Reading a nanobody interface one mutant at a time

The target is a YCII-related domain-containing protein from Sphingobium.

Target sequence: MGTFVFEALDRPGMEARRLQARDLHRAYIRNTPTGMRCVLGGPLRERADGPMHGTLLVFEADNADDVRTFMANDPYQLADLFEMVTVWEWSLGLGHIVVG

Starting nanobody, numbered sequentially along its chain: QVQLVETGGGLVQAGGSLRLSCAASGSTLSDYAVGWFRQAPGKEREFVATILWTGGIAYYADSVKGRFTISRDNGKNMVYLQMHSLKPEDTAIYYCAAVPIRFGTTYGPRTYWGQGTQVTVSS

Modelled complex:
Amino acid sequence: MGTFVFEALDRPGMEARRLQARDLHRAYIRNTPTGMRCVLGGPLRERADGPMHGTLLVFEADNADDVRTFMANDPYQLADLFEMVTVWEWSLGLGHIVVG
Amino acid sequence: QVQLVETGGGLVQAGGSLRLSCAASGSTLSDYAVGWFRQAPGKEREFVATILWTGGIAYYADSVKGRFTISRDNGKNMVYLQMHSLKPEDTAIYYCAAVPIRFGTTYGPRTYWGQGTQVTVSS
């Protein structure tokens, strides 16, 4: 069991397509397999008043490859939004994760 | 590299049924996440359904939930979309999509698309 960061950056001009898949993406990441949880996440923007340009999610999981496999089926990924996807191992150093 | 071909579209009256098929070649679908999308004229391509690569759990857009069923047969290298209770609003080109489930740590996999099959639902 570890903590992993899923970071994805959109291809240019994808906000409309992202919005079409957003509700399904949110449902998908809330229904994780046994041994995996999405504990926080949200869209990335270059500026607060700008368009969404990516996704950052934090998972508890057994390993990074389980996160990669799960996220290959994400509606956002199937919709071909992402130019780059990286899964990082992560240790919480400051703050607290609050699951709402 | 995987190639996808959709079949089974056509003209059907409202309330009717169609079964779409997506045949994969060049790779084994067991290595892919798969889904169906559709695009009506002048609209963005929208998500319809996906089924987990393990084949057990499916997710549907609210507009098709209860009417459409996605399935996969990895032995036949096929994905299906069974459509019931069709409405004029379901009129669109339907596309099969596939994403490799194994990819590198720095780059995400690209989505492969079929050419699409037209579904037209008359009132």

Every structure and binding outcome here is a prediction from modelled complexes, and none is a measurement.

In the binder's CDR1, A33 rests against the target's A72 and N73, and G35 grazes its L78. If A33V/G35F were made, would you expect a stronger or weaker binder? Far weaker, by prediction, with no reliable pose. Both swaps add bulk, so crowding is plausible, though either could be responsible.

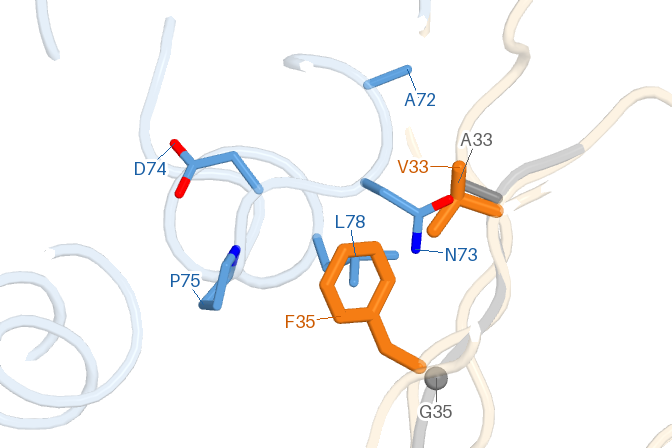
A33V/G35F laid onto the earlier pose near target A72, N73 and L78, with old side chains gray, new ones orange and target residues blue. Here and below, any dashes link polar atoms that lie close in one sampled model; some don't hold up in repeat predictions, and the text doesn't count them.

Y59 in CDR2 lies against the target's Y28 and hydrogen-bonds to its N31 backbone, while F103 in CDR3 touches target R68. Would dropping Y59K/F103H mean missing a better binder? No, predicted binding declines steeply, and no convincing complex forms. Losing the tyrosine's ring and hydroxyl may explain it.

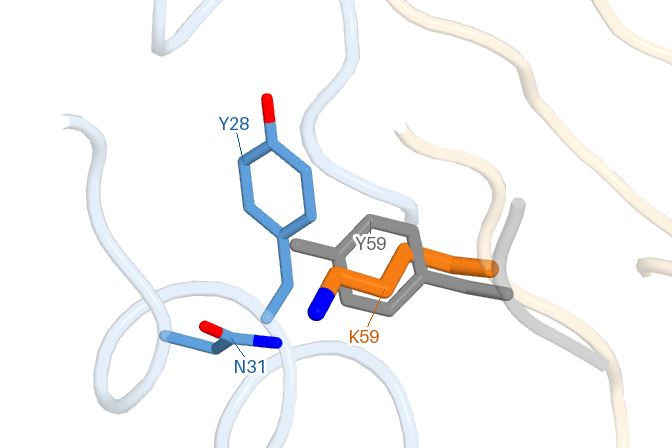
Y59K beside target Y28 and N31.

Binder P109 has no consistent contact yet, and G35 only brushes target L78. Is G35N/P109S stronger or weaker than the current lead, still the starting design? Much weaker in the model, which cannot place it confidently. Position 35 may lack room, or CDR3 may need proline's stiffness.

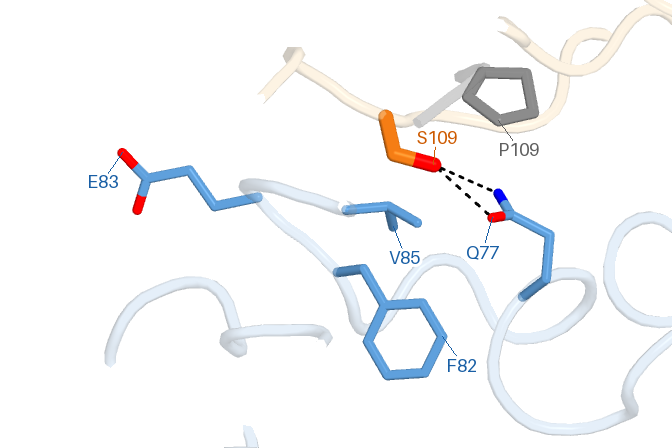
P109S near target Q77, F82, E83 and V85.

Binder V34 skims the target's N73 and L78. What happens to affinity with V34P? It is predicted to fall. Although P109 now reaches target V85, W53 loses its backbone hydrogen bond to target N73, and I101 leaves target A72. Proline probably distorts the neighbouring backbone.

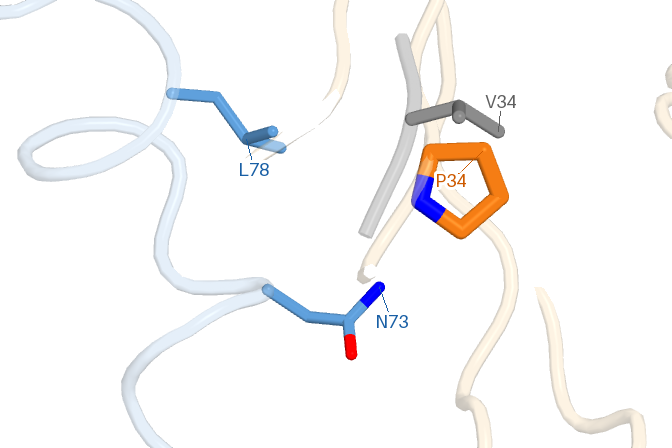
V34P beside target N73 and L78.

In CDR3, V99 sits against target A72, Q77 and L78, while R110 has no lasting contact. Should V99P/R110N count as a gain of binding? No, it is a large predicted loss, without a trustworthy pose. A proline at the loop's base might misdirect it, but the swaps are not separated.

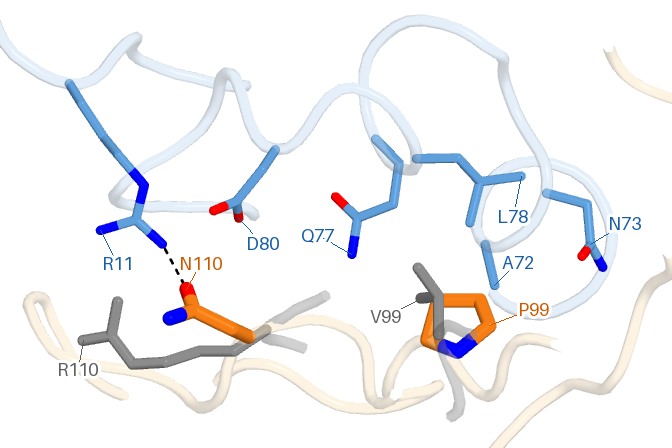
V99P/R110N near target A72, Q77, L78 and D80.

Binder I101 leans on target A72, and G108 just reaches target M84. Would you call I101T/G108V stronger or weaker? Weaker, as computed. T101 keeps only a glancing contact, V108 grazes target E83, and W53's bond to target N73 goes. New contacts from Y107 and P109 apparently fail to compensate.

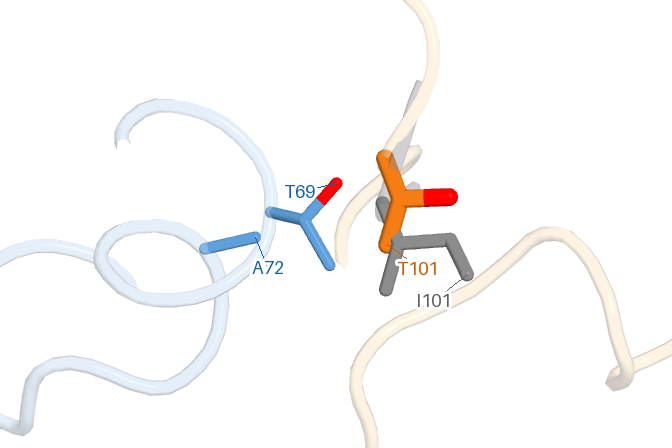
I101T beside target T69 and A72.

L52 in CDR2 touches the target's Y28 and N73. Suppose I set L52F aside: am I missing a better binder? No, modelled binding declines. The ring keeps target Y28 and reaches P33 and F70, but leaves N73, while the binder's P109 gains contacts. Perhaps leucine fits better; the contacts alone do not settle it.

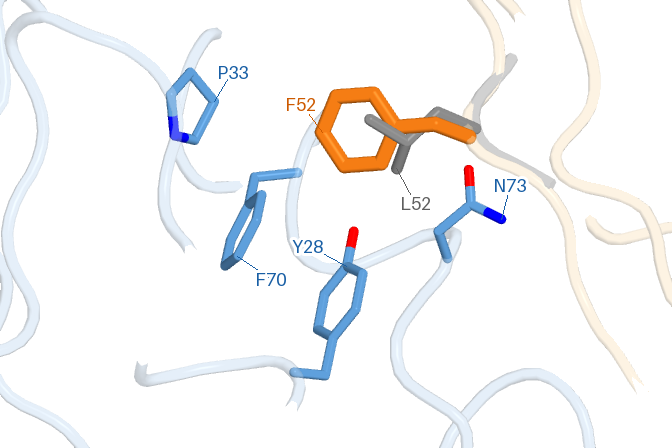
L52F among target Y28, P33, F70 and N73.

Return to Y59, which holds target Y28 and N31, and add binder G104, which brushes target R68. Is Y59E/G104D stronger or weaker than the current lead? Far weaker by prediction, with no dependable pose. Both charged replacements for Y59 have now fared badly, suggesting that its ring matters, although each had a companion swap.

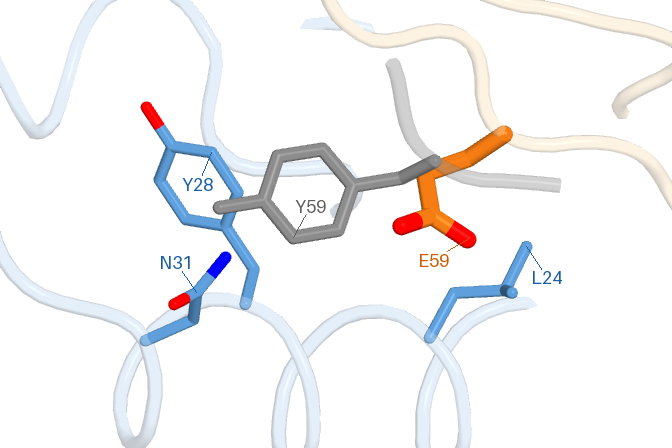
Y59E near target L24, Y28 and N31.

Binder G108 has only its faint contact with target M84. What does G108R do to affinity? Predicted affinity rises, and this mutant becomes the current lead. Arginine lies along target M84 and forms a salt bridge with E83. Elsewhere, CDR3 gains contacts with target D65, R68 and W88 while releasing A72. A long, positive side chain seems to suit this partly greasy, partly acidic strand.

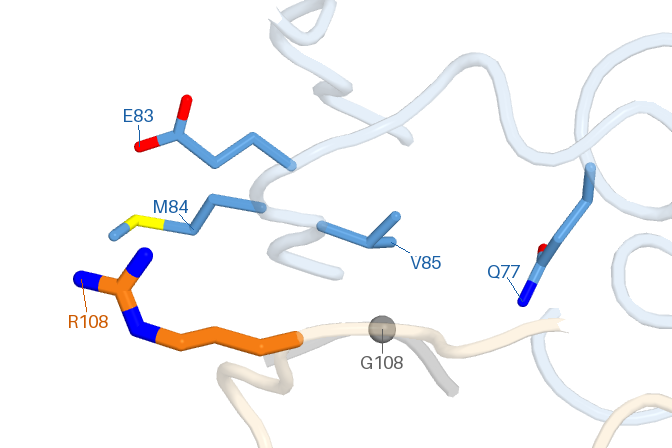
G108R beside target E83 and M84.

Binder A33 still touches target A72 and N73, while T106 contacts target M84 and hydrogen-bonds to T86. Is A33G/T106Q a gain-of-binding mutant? Yes, the model favors it, and both swaps carry forward. Q106 keeps threonine's contacts. G33 touches less, but V34 gains a backbone hydrogen bond to target N73 and V99 regains target A72, though T111 loses a bond to target L78. Removing a methyl may let CDR1 settle closer.

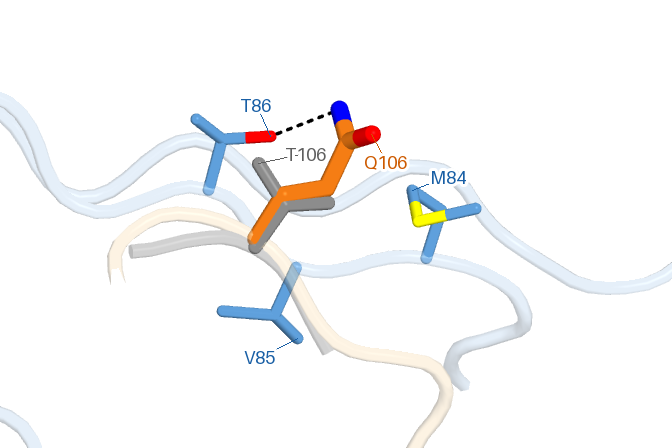
T106Q beside target M84, V85 and T86.

Binder F103 now rests on target D65, and G104's backbone hydrogen-bonds to target R68. With F103Y/G104T, would you expect stronger or weaker binding? Stronger, says the prediction, making this the current lead. Both contacts persist, and T111 gains a hydrogen bond to target Q77. Threonine may steady the loop, but the contacts explain little.

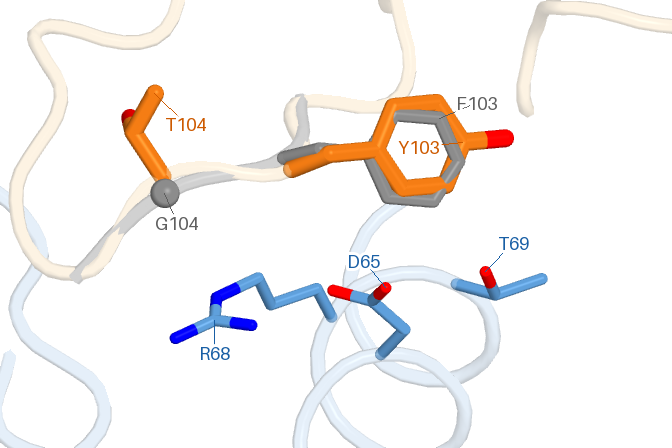
F103Y/G104T near target D65, R68 and T69.

Binder G33 skims target A72, N73 and L78. P109 now nestles against target Q77, F82, M84 and V85, its backbone bonded to R11. Would discarding G33A/P109L cost us a better binder? No, computed binding declines. L109 keeps only target R11 and Q77. A33 recovers its old packing, but V34's bond to target N73 disappears. Either swap could plausibly spoil the fit.

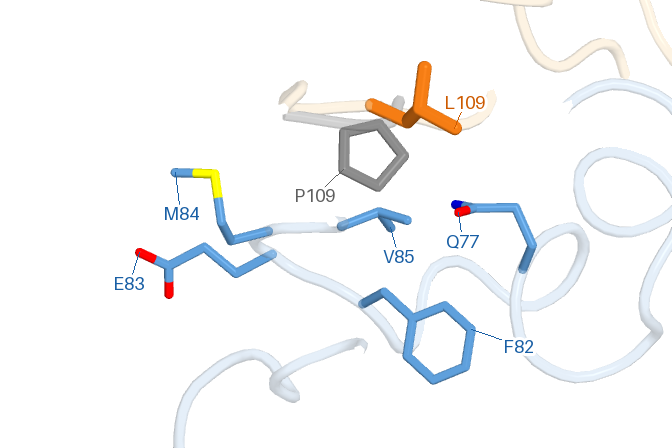
P109L near target Q77, F82, M84 and V85.

Take P109 in that same niche, along with T104, whose backbone binds target R68. Is T104Y/P109Y stronger or weaker than the current lead? Much weaker, in the model. Both backbone bonds survive, but Y109 loses target F82, M84 and V85, and T111 loses its bond to target Q77. The niche probably suits proline's compact ring better.

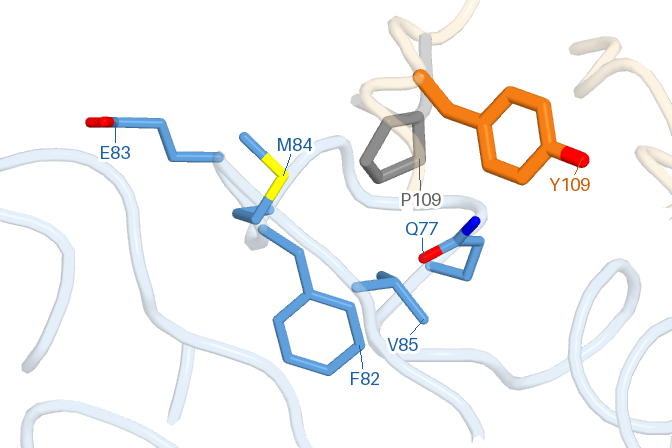
P109Y near target Q77, F82, M84 and V85.

Binder Y32 hardly reaches target N73, while V99 contacts target A72, Q77 and L78. What happens to affinity with Y32L/V99N? It is predicted to rise, and this becomes the current lead. L32 stays peripheral. N99 gives up target A72 and L78 but both touches and hydrogen-bonds to Q77, while T50 loses contact with target L78 and T111 a bond to Q77. The amide pairing may help, though L32 could contribute too.

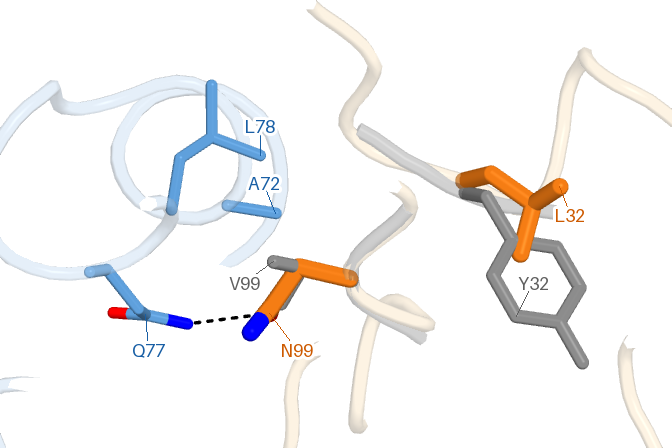
Y32L/V99N near target A72, Q77 and L78.

With N99 paired to target Q77 and P109 in its niche, should N99Y/P109R be considered a gain? No, predicted binding drops sharply. Y99 touches target A72, Q77 and L78 and bonds to the A72 backbone, and R109 makes a salt bridge with target D80. Yet position 109 abandons target R11, F82, M84 and V85, which may outweigh those additions.

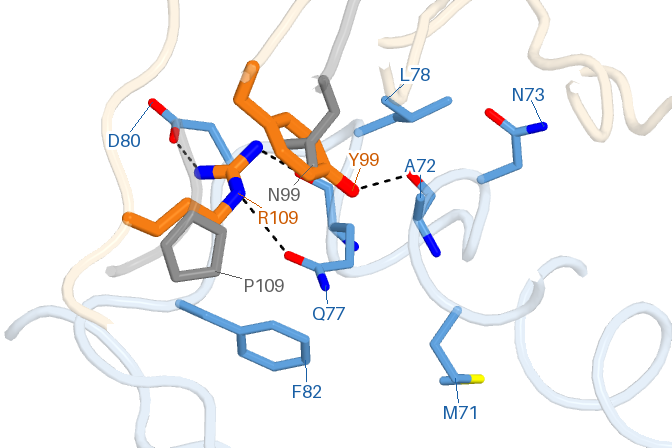
N99Y/P109R near target A72, Q77, D80 and F82.

Consider N99 on target Q77 again, and T105, which pairs backbones with target V87 and touches W88. Would N99S/T105I bind more strongly or more weakly? More weakly, as modelled. I105 keeps threonine's contacts, while S99 retains the hydrogen bond but loses the packing. A hydrogen bond alone may not suffice at 99, though isoleucine could share the blame.

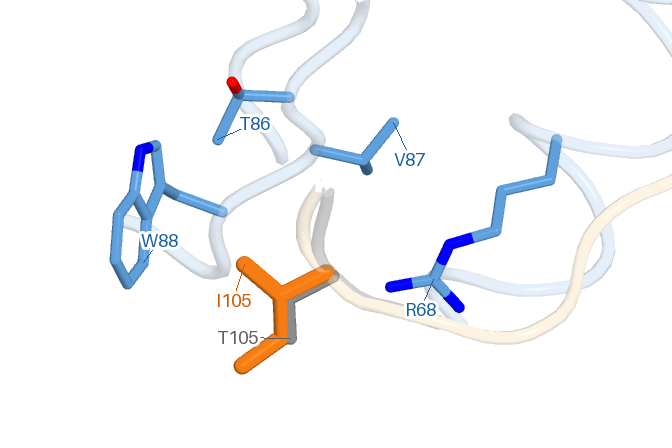
T105I near target T86, V87 and W88.

Binder R108 bridges to target E83 and lies on M84. I'm tempted to drop R108K; would I miss a better binder? No, it is predicted to bind about the same, so arginine stays. Lysine keeps target M84 without the salt bridge, suggesting that length and perhaps general positive charge matter more than that particular pairing.

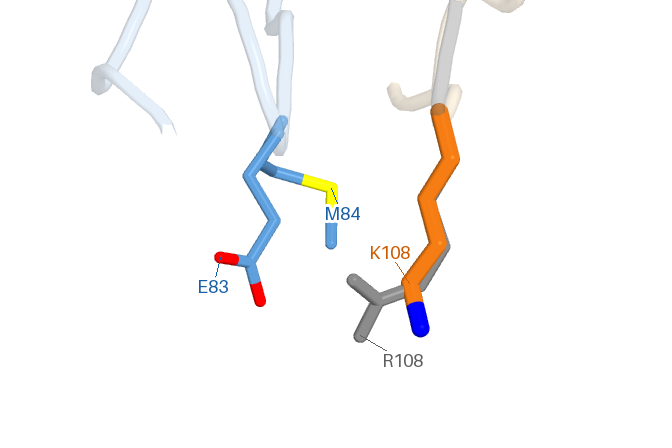
R108K beside target E83 and M84.

The best design overall carries Y32L/A33G/V99N/F103Y/G104T/T106Q/G108R. It is predicted to bind far better than the start, with a confidently modelled interface.

Final sequence: QVQLVETGGGLVQAGGSLRLSCAASGSTLSDLGVGWFRQAPGKEREFVATILWTGGIAYYADSVKGRFTISRDNGKNMVYLQMHSLKPEDTAIYYCAANPIRYTTQYRPRTYWGQGTQVTVSS

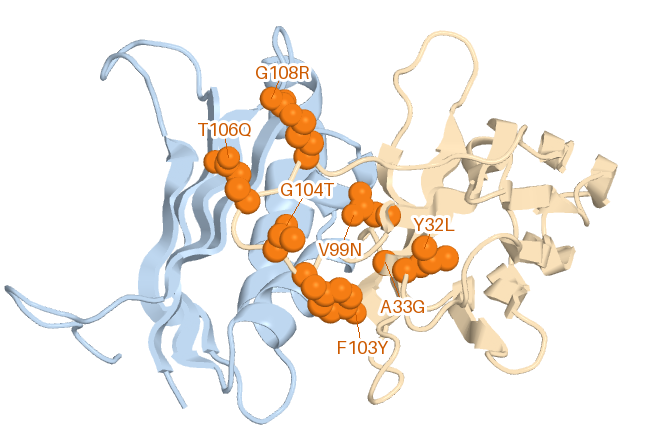
The final complex, with the target pale blue, the binder pale orange and side chains that differ from the start as orange spheres.

So what does this target want? The predictions favor a CDR3 that runs along its strand, with binder T105 and Y107 pairing backbones with target V87 and V85. They favor a long, positive side chain at 108 over target M84, and proline at 109 against target Q77, F82, M84 and V85. The best design also has asparagine at 99 facing target Q77, tyrosine at 103 on target D65, threonine at 104 by target R68 and glutamine at 106 on target T86.

On the helical side, the models favor glycine at binder positions 33 and 35, with V34, T50 and I51 hydrogen-bonding to target N73, and L52 and Y59 against target Y28. Framework F37 and F47 cover hydrophobic target residues, including L78 and L24, though neither was varied.

The predictions argue against bulk at 33, 35 or 52, proline at 34 or 99, charge at 59, and replacing P109. Most of these lessons come from paired swaps and remain inferences; only V34P, L52F, G108R and R108K were tried alone.